# Minibinder variants against a Bacteroidota ATP-dependent zinc protease

The binder covered a patch of strands and neighbouring short helices on an ATP-dependent zinc protease from Bacteroidota, a surface where lysines lie among leucines and a tryptophan. All structures here were predicted, and every statement about binding was computed from them rather than measured.

Target sequence: MPEKKNSLRLIGRREFVDFPLLDVFNVEAKIDTGAYTSSIHCSEIYIKTEDSKKTLYFVVFSDNKNHKMQRFEDFSLKAIKNSFGEVEERYIIRTLVKIGRKKIWSTISLSDRASMRYDVLIGRKLLKAKFIIDVNQTHTGGKKISRKVLKQIQIK

Starting binder, 63 residues: DEEVRLENMKVPKNLSPTAKKYYKAIMENGDEDFLVIFLYAARAGNSDSMIDYLYEKLKRRHQ

Here is the predicted structure of the unmutated complex.
């Protein structure tokens, strides 16, 4: 059976990413290898219960010009350990994330902390087996990696 | 988290008539990115009005 064609791409420490299903495009994200789960800064996160069904509502913090209220029926609440070792509960959604040419069906936590330097953090769960990170670069858009280099690093 | 590629996708069984129409149009166009993104939008059980909105939005980005 031929291997899945998961060509590794080179990205930097910051990249522009798209969230097509949230109507959010070209947002600068930190590539955050210290985090497992990716996160996106949101405001107005709340639950509305109708007929015993819970629906998650939130506004993605993308800019002042596009305050679209998002609506998700398929979500979960998970305990996530922050950078201070404290456990906090965050809502989790699944949505499509596009980085360069790669589209990834990804688990995203919703964060409403005002002190975040970057609105989007891309974690290891998304990055695994898809990217190699060069911390000396930014905004590469997912460069191809030569076959010689790929063989040297034993790419799966 | 899984990379999404057209070759690995299955068409959702319960596409609305509106979603089926757009799916056929996109298939004839041959734009892989558009097709993948649209199918993921359609699989969530979105209303016909949401499907219309997403199709028009995505179409402009893929022309």
């Amino acid at each position: 059976m031929p291997e899945k064609k998961n060509s590794l791409r080179l990205i930097g420490r910051r990249e522009f990413v798209d969230f097509p299903l949230l109507d959010v495009f070209n947002v600068e994200a930190k590539i955050d290898t210290g985090a497992y789960t990716s996160s996106i800064h949101c405001s107005e996160i709340y639950i509305k219960t109708e007929d015993s069904k819970k629906t998650l509502y939130f506004v993605v913090f993308s800019d002042n010009k596009n305050h679209k209220m998002q609506r998700f029926e398929d979500f979960s609440l998970k305990a996530i350990k922050n950078s201070f070792g404290e456990v906090e509960e965050r809502y989790i959604i699944r949505t499509l994330v596009k980085i360069g040419r790669k589209k990834i069906w990804s688990t995203i936590s919703l964060s409403d902390r005002a002190s975040m330097r970057y609105d989007v953090l891309i974690g290891r769960k998304l990055l695994k087996a898809k990217f190699i990170i060069d911390v000396n670069q930014t905004h590469t858009g997912g460069k191809k990696i030569s076959r010689k280099v790929l063989k040297q690093i034993q790419i799966k | 988290d899984e990379e999404v590629r057209l070759e690995n996708m299955k068409v959702p069984k319960n596409l609305s008539p509106t979603a089926k129409k757009y799916y056929k149009a996109i298939m004839e166009n041959g734009d892989e990115d558009f097709l993948v993104i649209f199918l993921y939008a359609a699989r969530a059980g979105n209303s016909d009005s949401m499907i219309d909105y997403l199709y028009e939005k995505l179409k402009r980005r893929h022309q």

At the start, the binder's N-terminal loop paired backbone to backbone with target Lys103 and Trp105. Its second helix lay against target Pro20, Leu96, Lys103 and Trp105, and its third reached target Asp23 and Phe25. Each variant was made from, and compared with, the best design so far, called the template. All edits were to the binder.

1. In terms of predicted binding, Glu2Asp with Glu3Asp was a step backward from the template. In the N-terminal loop, Glu2 had paired with the backbone of target Trp105, and Glu3 had formed a salt bridge with target Lys102. The variant could not be placed reliably. Both charges were retained, so side-chain length may have mattered at either position.

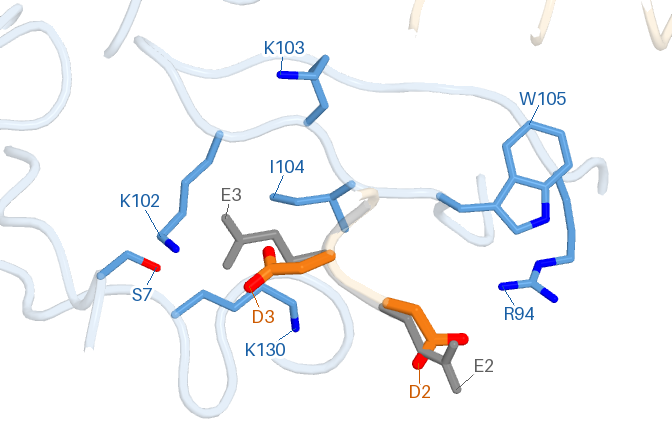
Glu2Asp and Glu3Asp near target Lys102, Trp105 and Lys130, with old side chains gray, new ones orange and target residues blue. These views use one predicted model apiece and draw its polar contacts as dashes; the text goes by what most predictions agree on, which may be fewer bonds.

2. Let's talk about Val11Leu. It made little difference to predicted binding, and the template was kept. Neither side chain at this loop position held a lasting contact with the target. Elsewhere, target Asp23 traded a hydrogen bond from binder Tyr53 for a salt bridge with binder Arg61.

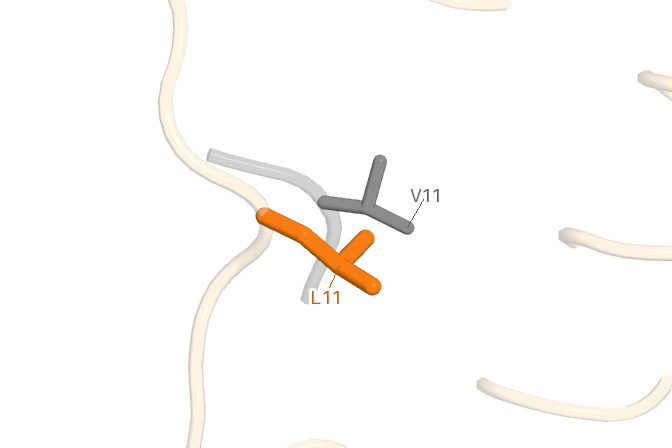
Val11Leu, with no target residue near enough to draw.

3. What Asp1Asn and Val36Thr did to predicted binding was weaken it. Binder Asp1 had hydrogen-bonded to target Ser106, Thr107 and Leu126, while Val36, in helix 2, had rested against target Lys103. No dependable pose emerged. The lost charge or the added polarity could have been responsible.

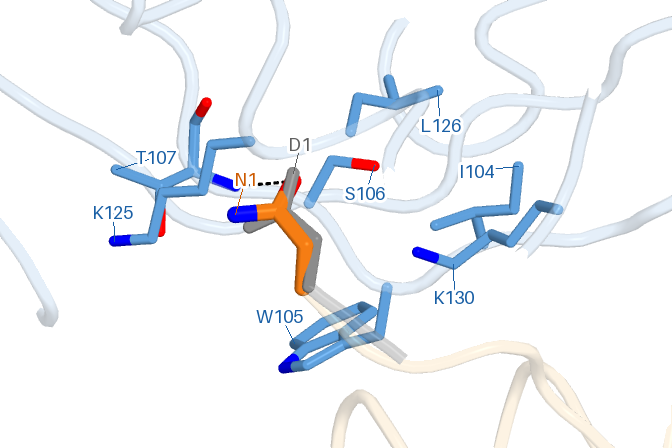
Asp1Asn among target Ser106, Thr107, Lys125 and Leu126.

4. For modelled binding, Val36Asp was a setback. An acid might seem a good partner for target Lys103, which the valine had touched, but the complex became uncertain. A carboxylate may have been costly to shield from water at this spot on helix 2.

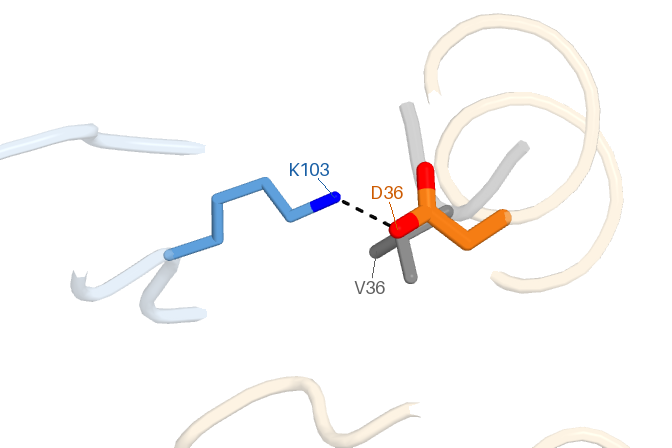
Val36Asp beside target Lys103.

5. Consider Glu2Gln with Tyr53Trp. The pair left predicted binding about the same and was not kept. Binder Gln2 preserved the backbone pairing with target Trp105, suggesting that the charge there was dispensable. In helix 3, Trp53 gave up the tyrosine's hydrogen bond to target Asp23 and only grazed target Lys68.

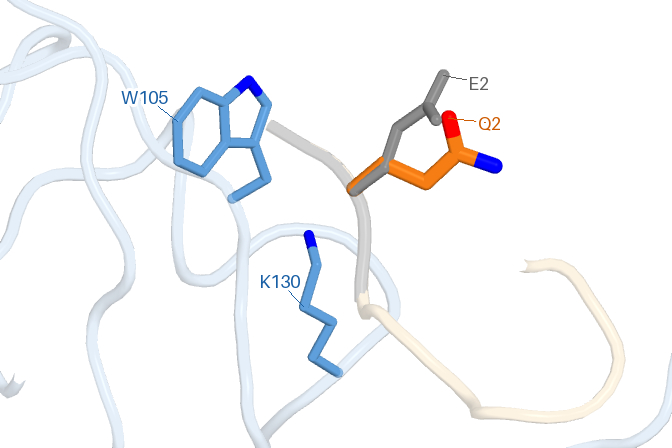
Glu2Gln beside target Trp105 and Lys130.

6. What Val36Ala did to predicted binding was strengthen it, and this variant became the template. The alanine lost the valine's contact with target Lys103, and the binder shifted. Binder Val4 now met target Ile104 and the backbone of binder Ser47 bonded to target Glu73, while binder Ile37 left target Pro20 and binder Tyr53 lost its bond to target Asp23. The smaller side chain may have let helix 2 settle differently, although the move brought binder Arg43 near the like charge of target Arg94.

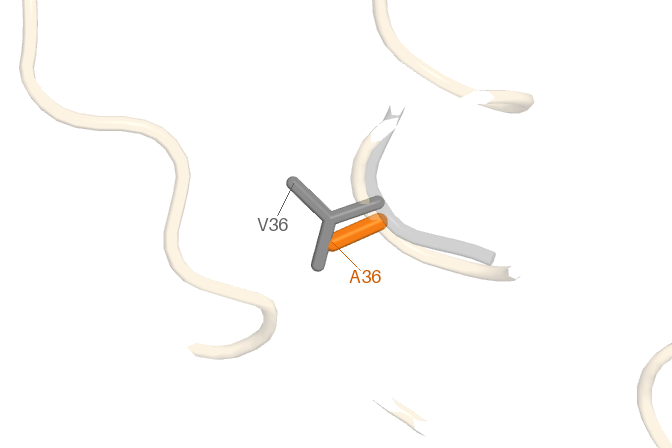
Val36Ala, with the old binder laid onto the new pose and no target residue near enough to draw.

7. In terms of computed binding, Arg5Ala fell behind the template. Arg5, in the N-terminal loop, had sat near the positive charge of target Lys102, whereas alanine made no stable contact. Binder Asp33 also gained packing against target Lys103. Both changes looked favorable, so the contacts did not explain the loss.

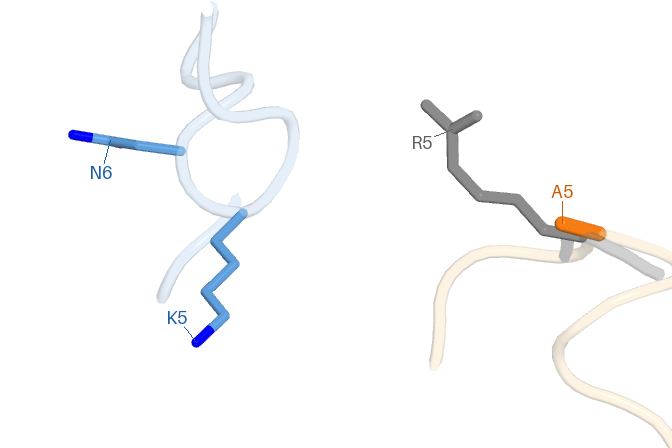
Arg5Ala near target Lys5 and Asn6.

8. Let's turn to Leu54Ala. It hurt predicted binding badly and left the binder without a convincing placement. Leu54, in helix 3, had made no consistent target contact in the template. Its bulk may instead have supported the binder's own fold.

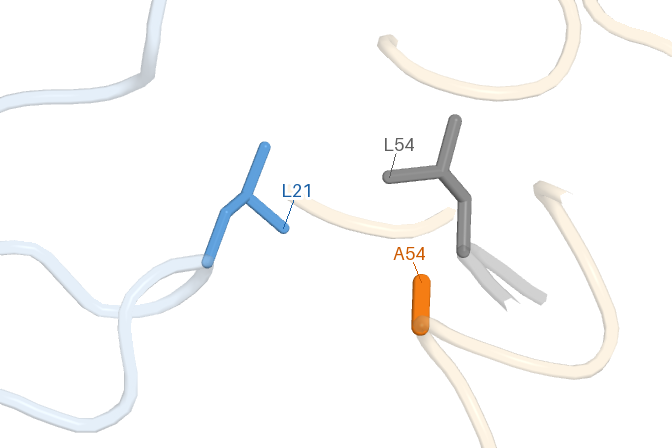
Leu54Ala near target Leu21.

9. The effect of Leu58Met on predicted binding was to weaken it. Leu58, also in helix 3, had leaned on target Leu21, and with methionine the pose was uncertain. Both side chains are nonpolar, so the branched, less flexible leucine perhaps fitted better.

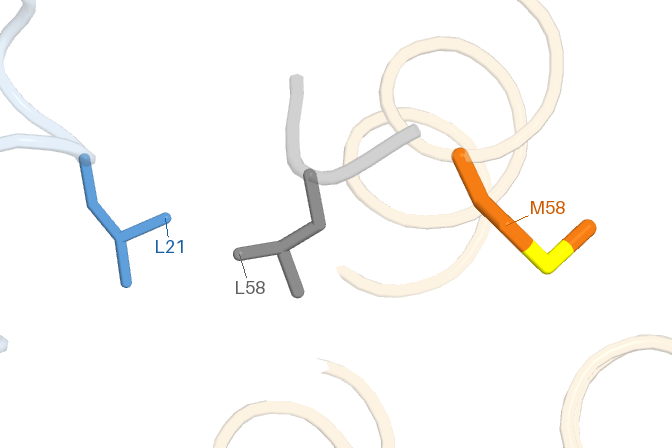
Leu58Met near target Leu21, with the variant laid onto the earlier design's pose.

10. For predicted binding, Arg43Glu with Ser47Arg was a step backward. The first edit removed a like-charge pairing between helix 2 and target Arg94, but the following loop lost Ser47's hydrogen bonds to target Glu73. Neither new residue engaged the target. The binder moved, gaining salt bridges to target Lys98 and Lys103, while its Val4 came away from target Ile104 and Trp105 and its Met50 from target Arg71. The losses apparently outweighed the gains.

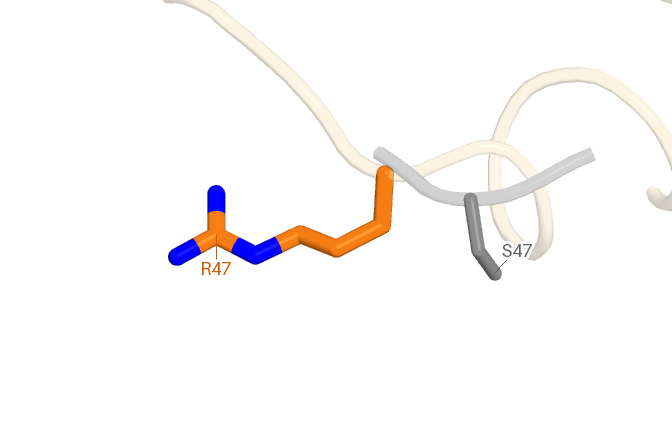
Ser47Arg, with the old binder laid onto the new pose and no target residue near enough to draw.

11. Take Asp1Trp with Lys57His. Together they greatly harmed predicted binding, and no reliable complex formed. Binder Asp1 had held a web of hydrogen bonds around target Thr107. Lys57, in helix 3, had formed a salt bridge with target Asp23 and hydrogen bonds to target Gln70 and the Leu21 backbone. Neither ring seemed likely to reproduce those bonds, though their effects were not separated.

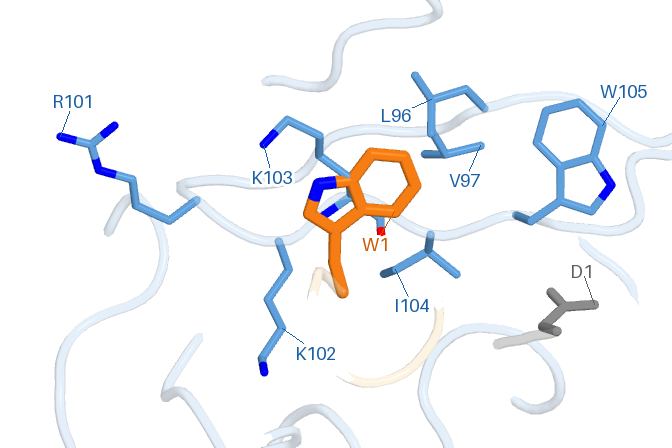
Asp1Trp near target Lys102, Lys103, Ile104 and Trp105, with the variant laid onto the earlier design's pose.

12. What Glu3Ser did to modelled binding was weaken it sharply. Binder Glu3 had lain along target Lys102 and paired with its charge, and with serine the binder's position was unresolved. Serine lacks both the reach and the charge, and variant 1 was consistent with charge alone being insufficient.

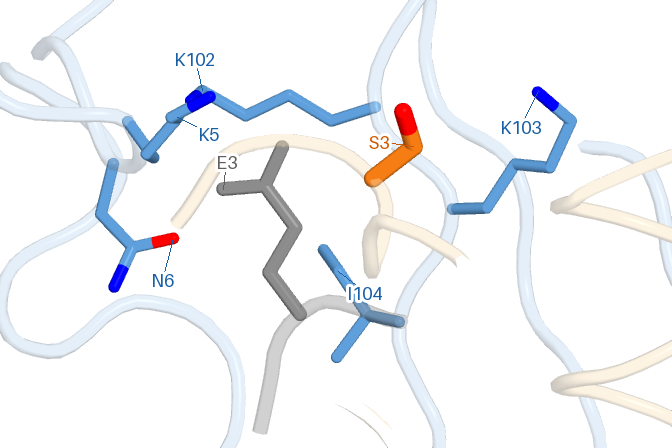
Glu3Ser near target Asn6 and Lys102, with the variant laid onto the earlier design's pose.

13. In terms of predicted binding, Asp1Gly with Asn8His was a large step backward, with no trustworthy pose. Glycine removed the side chain that had bonded to target Ser106, Thr107 and Leu126, whereas binder loop residue Asn8 had held no regular contact. The first edit was therefore the likelier cause, but it was not tried alone.

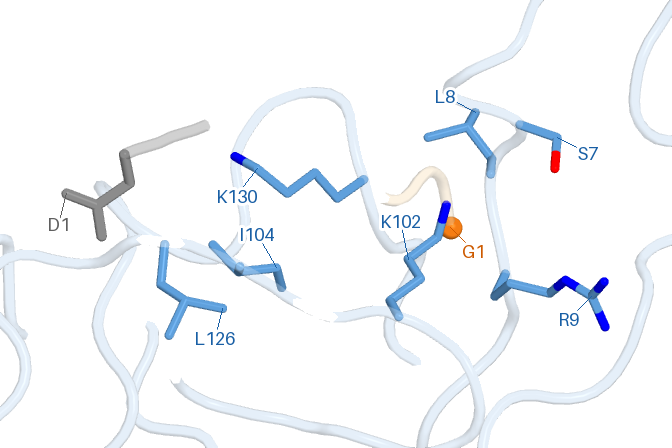
Asp1Gly near target Ile104, Leu126 and Lys130, with the variant laid onto the earlier design's pose.

14. Let's talk about Glu2Tyr. It hurt predicted binding severely, and the binder could not be positioned with confidence. Binder Glu2 had bonded to target Trp105 through its backbone, so that contact did not account for the result. Since glutamine had been tolerated, a bulky ring may have disturbed the loop's alignment.

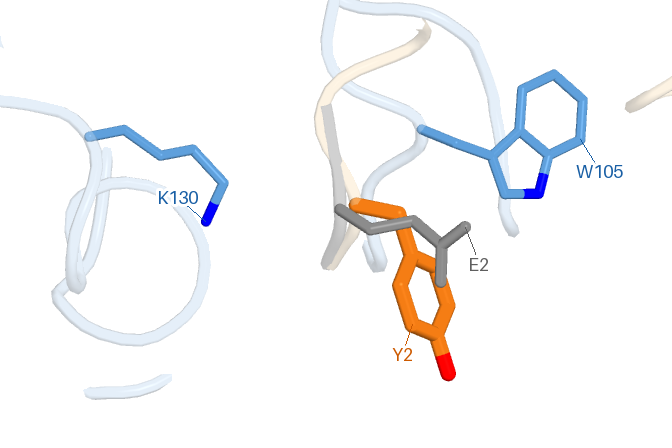
Glu2Tyr beside target Trp105 and Lys130.

15. What Arg5Asp and Arg43Lys did to predicted binding was strengthen it greatly, and both entered the template. Neither new side chain held a target contact, but the like-charge encounters with target Lys102 and Arg94 disappeared. Binder Glu32 gained a salt bridge to target Lys103, and binder Asp33 settled against target Pro20 and Leu96, while some contacts with target Ser106, Trp105 and Leu21 lapsed. Better charge matching was a plausible reason, although Arg5Ala had shown that merely removing that arginine was not enough.

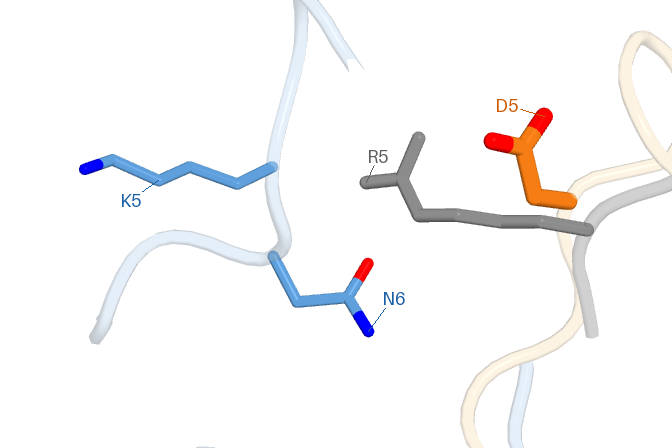
Arg5Asp near target Lys5 and Asn6.

16. For computed binding, Ile37Thr was a major setback. In helix 2, Ile37 had nestled against target Leu21 and Leu96. Threonine still touched target Leu21 and reached Trp105, but lost Leu96. A smaller side chain bearing a hydroxyl probably suited this nonpolar patch poorly.

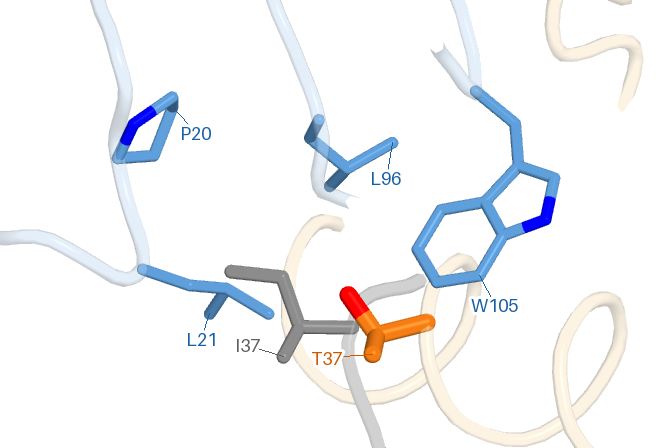
Ile37Thr among target Pro20, Leu21, Leu96 and Trp105.

17. Consider Phe34Tyr with Ala41Gln. The pair helped predicted binding greatly and was carried forward. Neither helix 2 position had been in regular contact before, but Tyr34 now lay against target Leu21 and Gln41 against target Trp105. Binder Ala44 also met target Asp74 and binder Tyr53 bonded to the backbone of target Met69, while binder Leu54 lost a contact it had by then made with target Leu21. The longer side chains plausibly widened the interface, though neither could be credited alone.

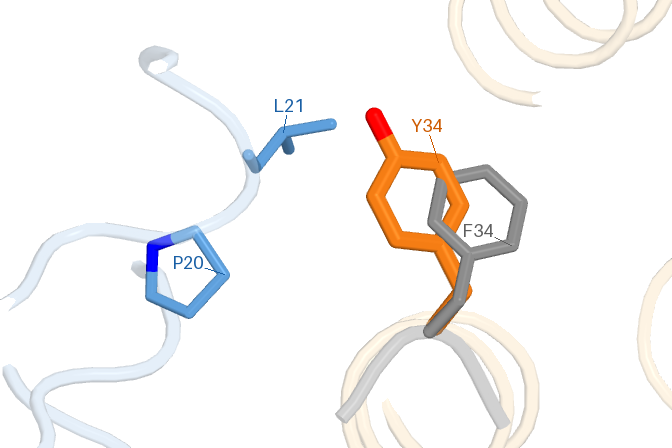
Phe34Tyr beside target Pro20 and Leu21.

18. The effect of Glu2Trp with Ser47Tyr on predicted binding was to weaken it greatly. These loop positions had bonded to target Trp105 and Glu73, respectively, and the variant had no dependable pose. The result echoed variants 14 and 10, suggesting that bulk was unwelcome at one or both sites.

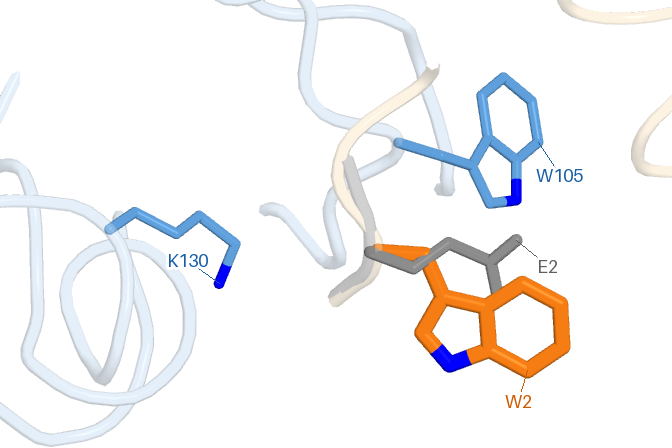
Glu2Trp beside target Trp105 and Lys130.

The best design overall was variant 17, carrying Arg5Asp, Phe34Tyr, Val36Ala, Ala41Gln and Arg43Lys. Its interface was modelled with confidence, and its predicted binding was far better than that of the start.

Final sequence: DEEVDLENMKVPKNLSPTAKKYYKAIMENGDEDYLAIFLYQAKAGNSDSMIDYLYEKLKRRHQ

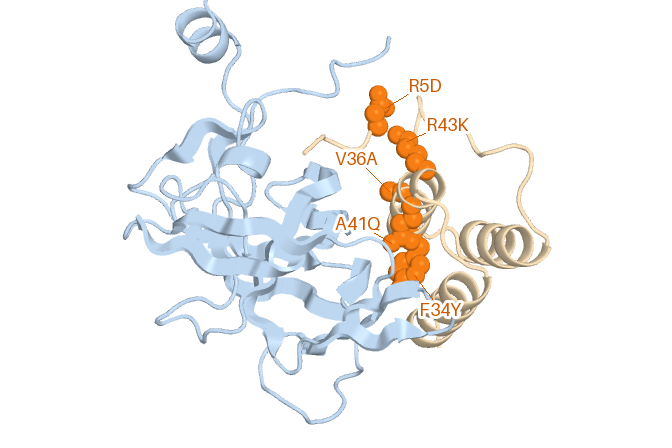
The whole final complex, with the target pale blue, the binder pale orange and side chains that differ from the start as orange spheres.

The predictions favored an acidic binder N-terminus paired with the target strand from Lys103 to Thr107. That meant Asp1 for hydrogen bonds, glutamate or glutamine at position 2, Glu3 to reach target Lys102, and Val4 for backbone pairing and packing. In helix 2, they favored a small Ala36 and a hydrophobic Ile37 against the target's leucines, with Tyr34 on target Leu21, and Tyr40 and Gln41 on target Trp105. The binder's acidic Glu32 and Asp33 met the target's lysines. Further along the binder, the preferred residues were a small, polar Ser47 facing target Glu73, Lys57 facing target Asp23, and leucines at 54 and 58.

The predictions disfavored aromatic rings at binder position 2, shorter side chains at 3 or 54, and polar ones at 36 or 37. Every variant that replaced Asp1, Ser47 or Lys57 also fared worse, though always alongside another edit. Near the target's positive charges, binder Asp5 and Lys43 together were favored over arginines, while alanine at position 5 was not.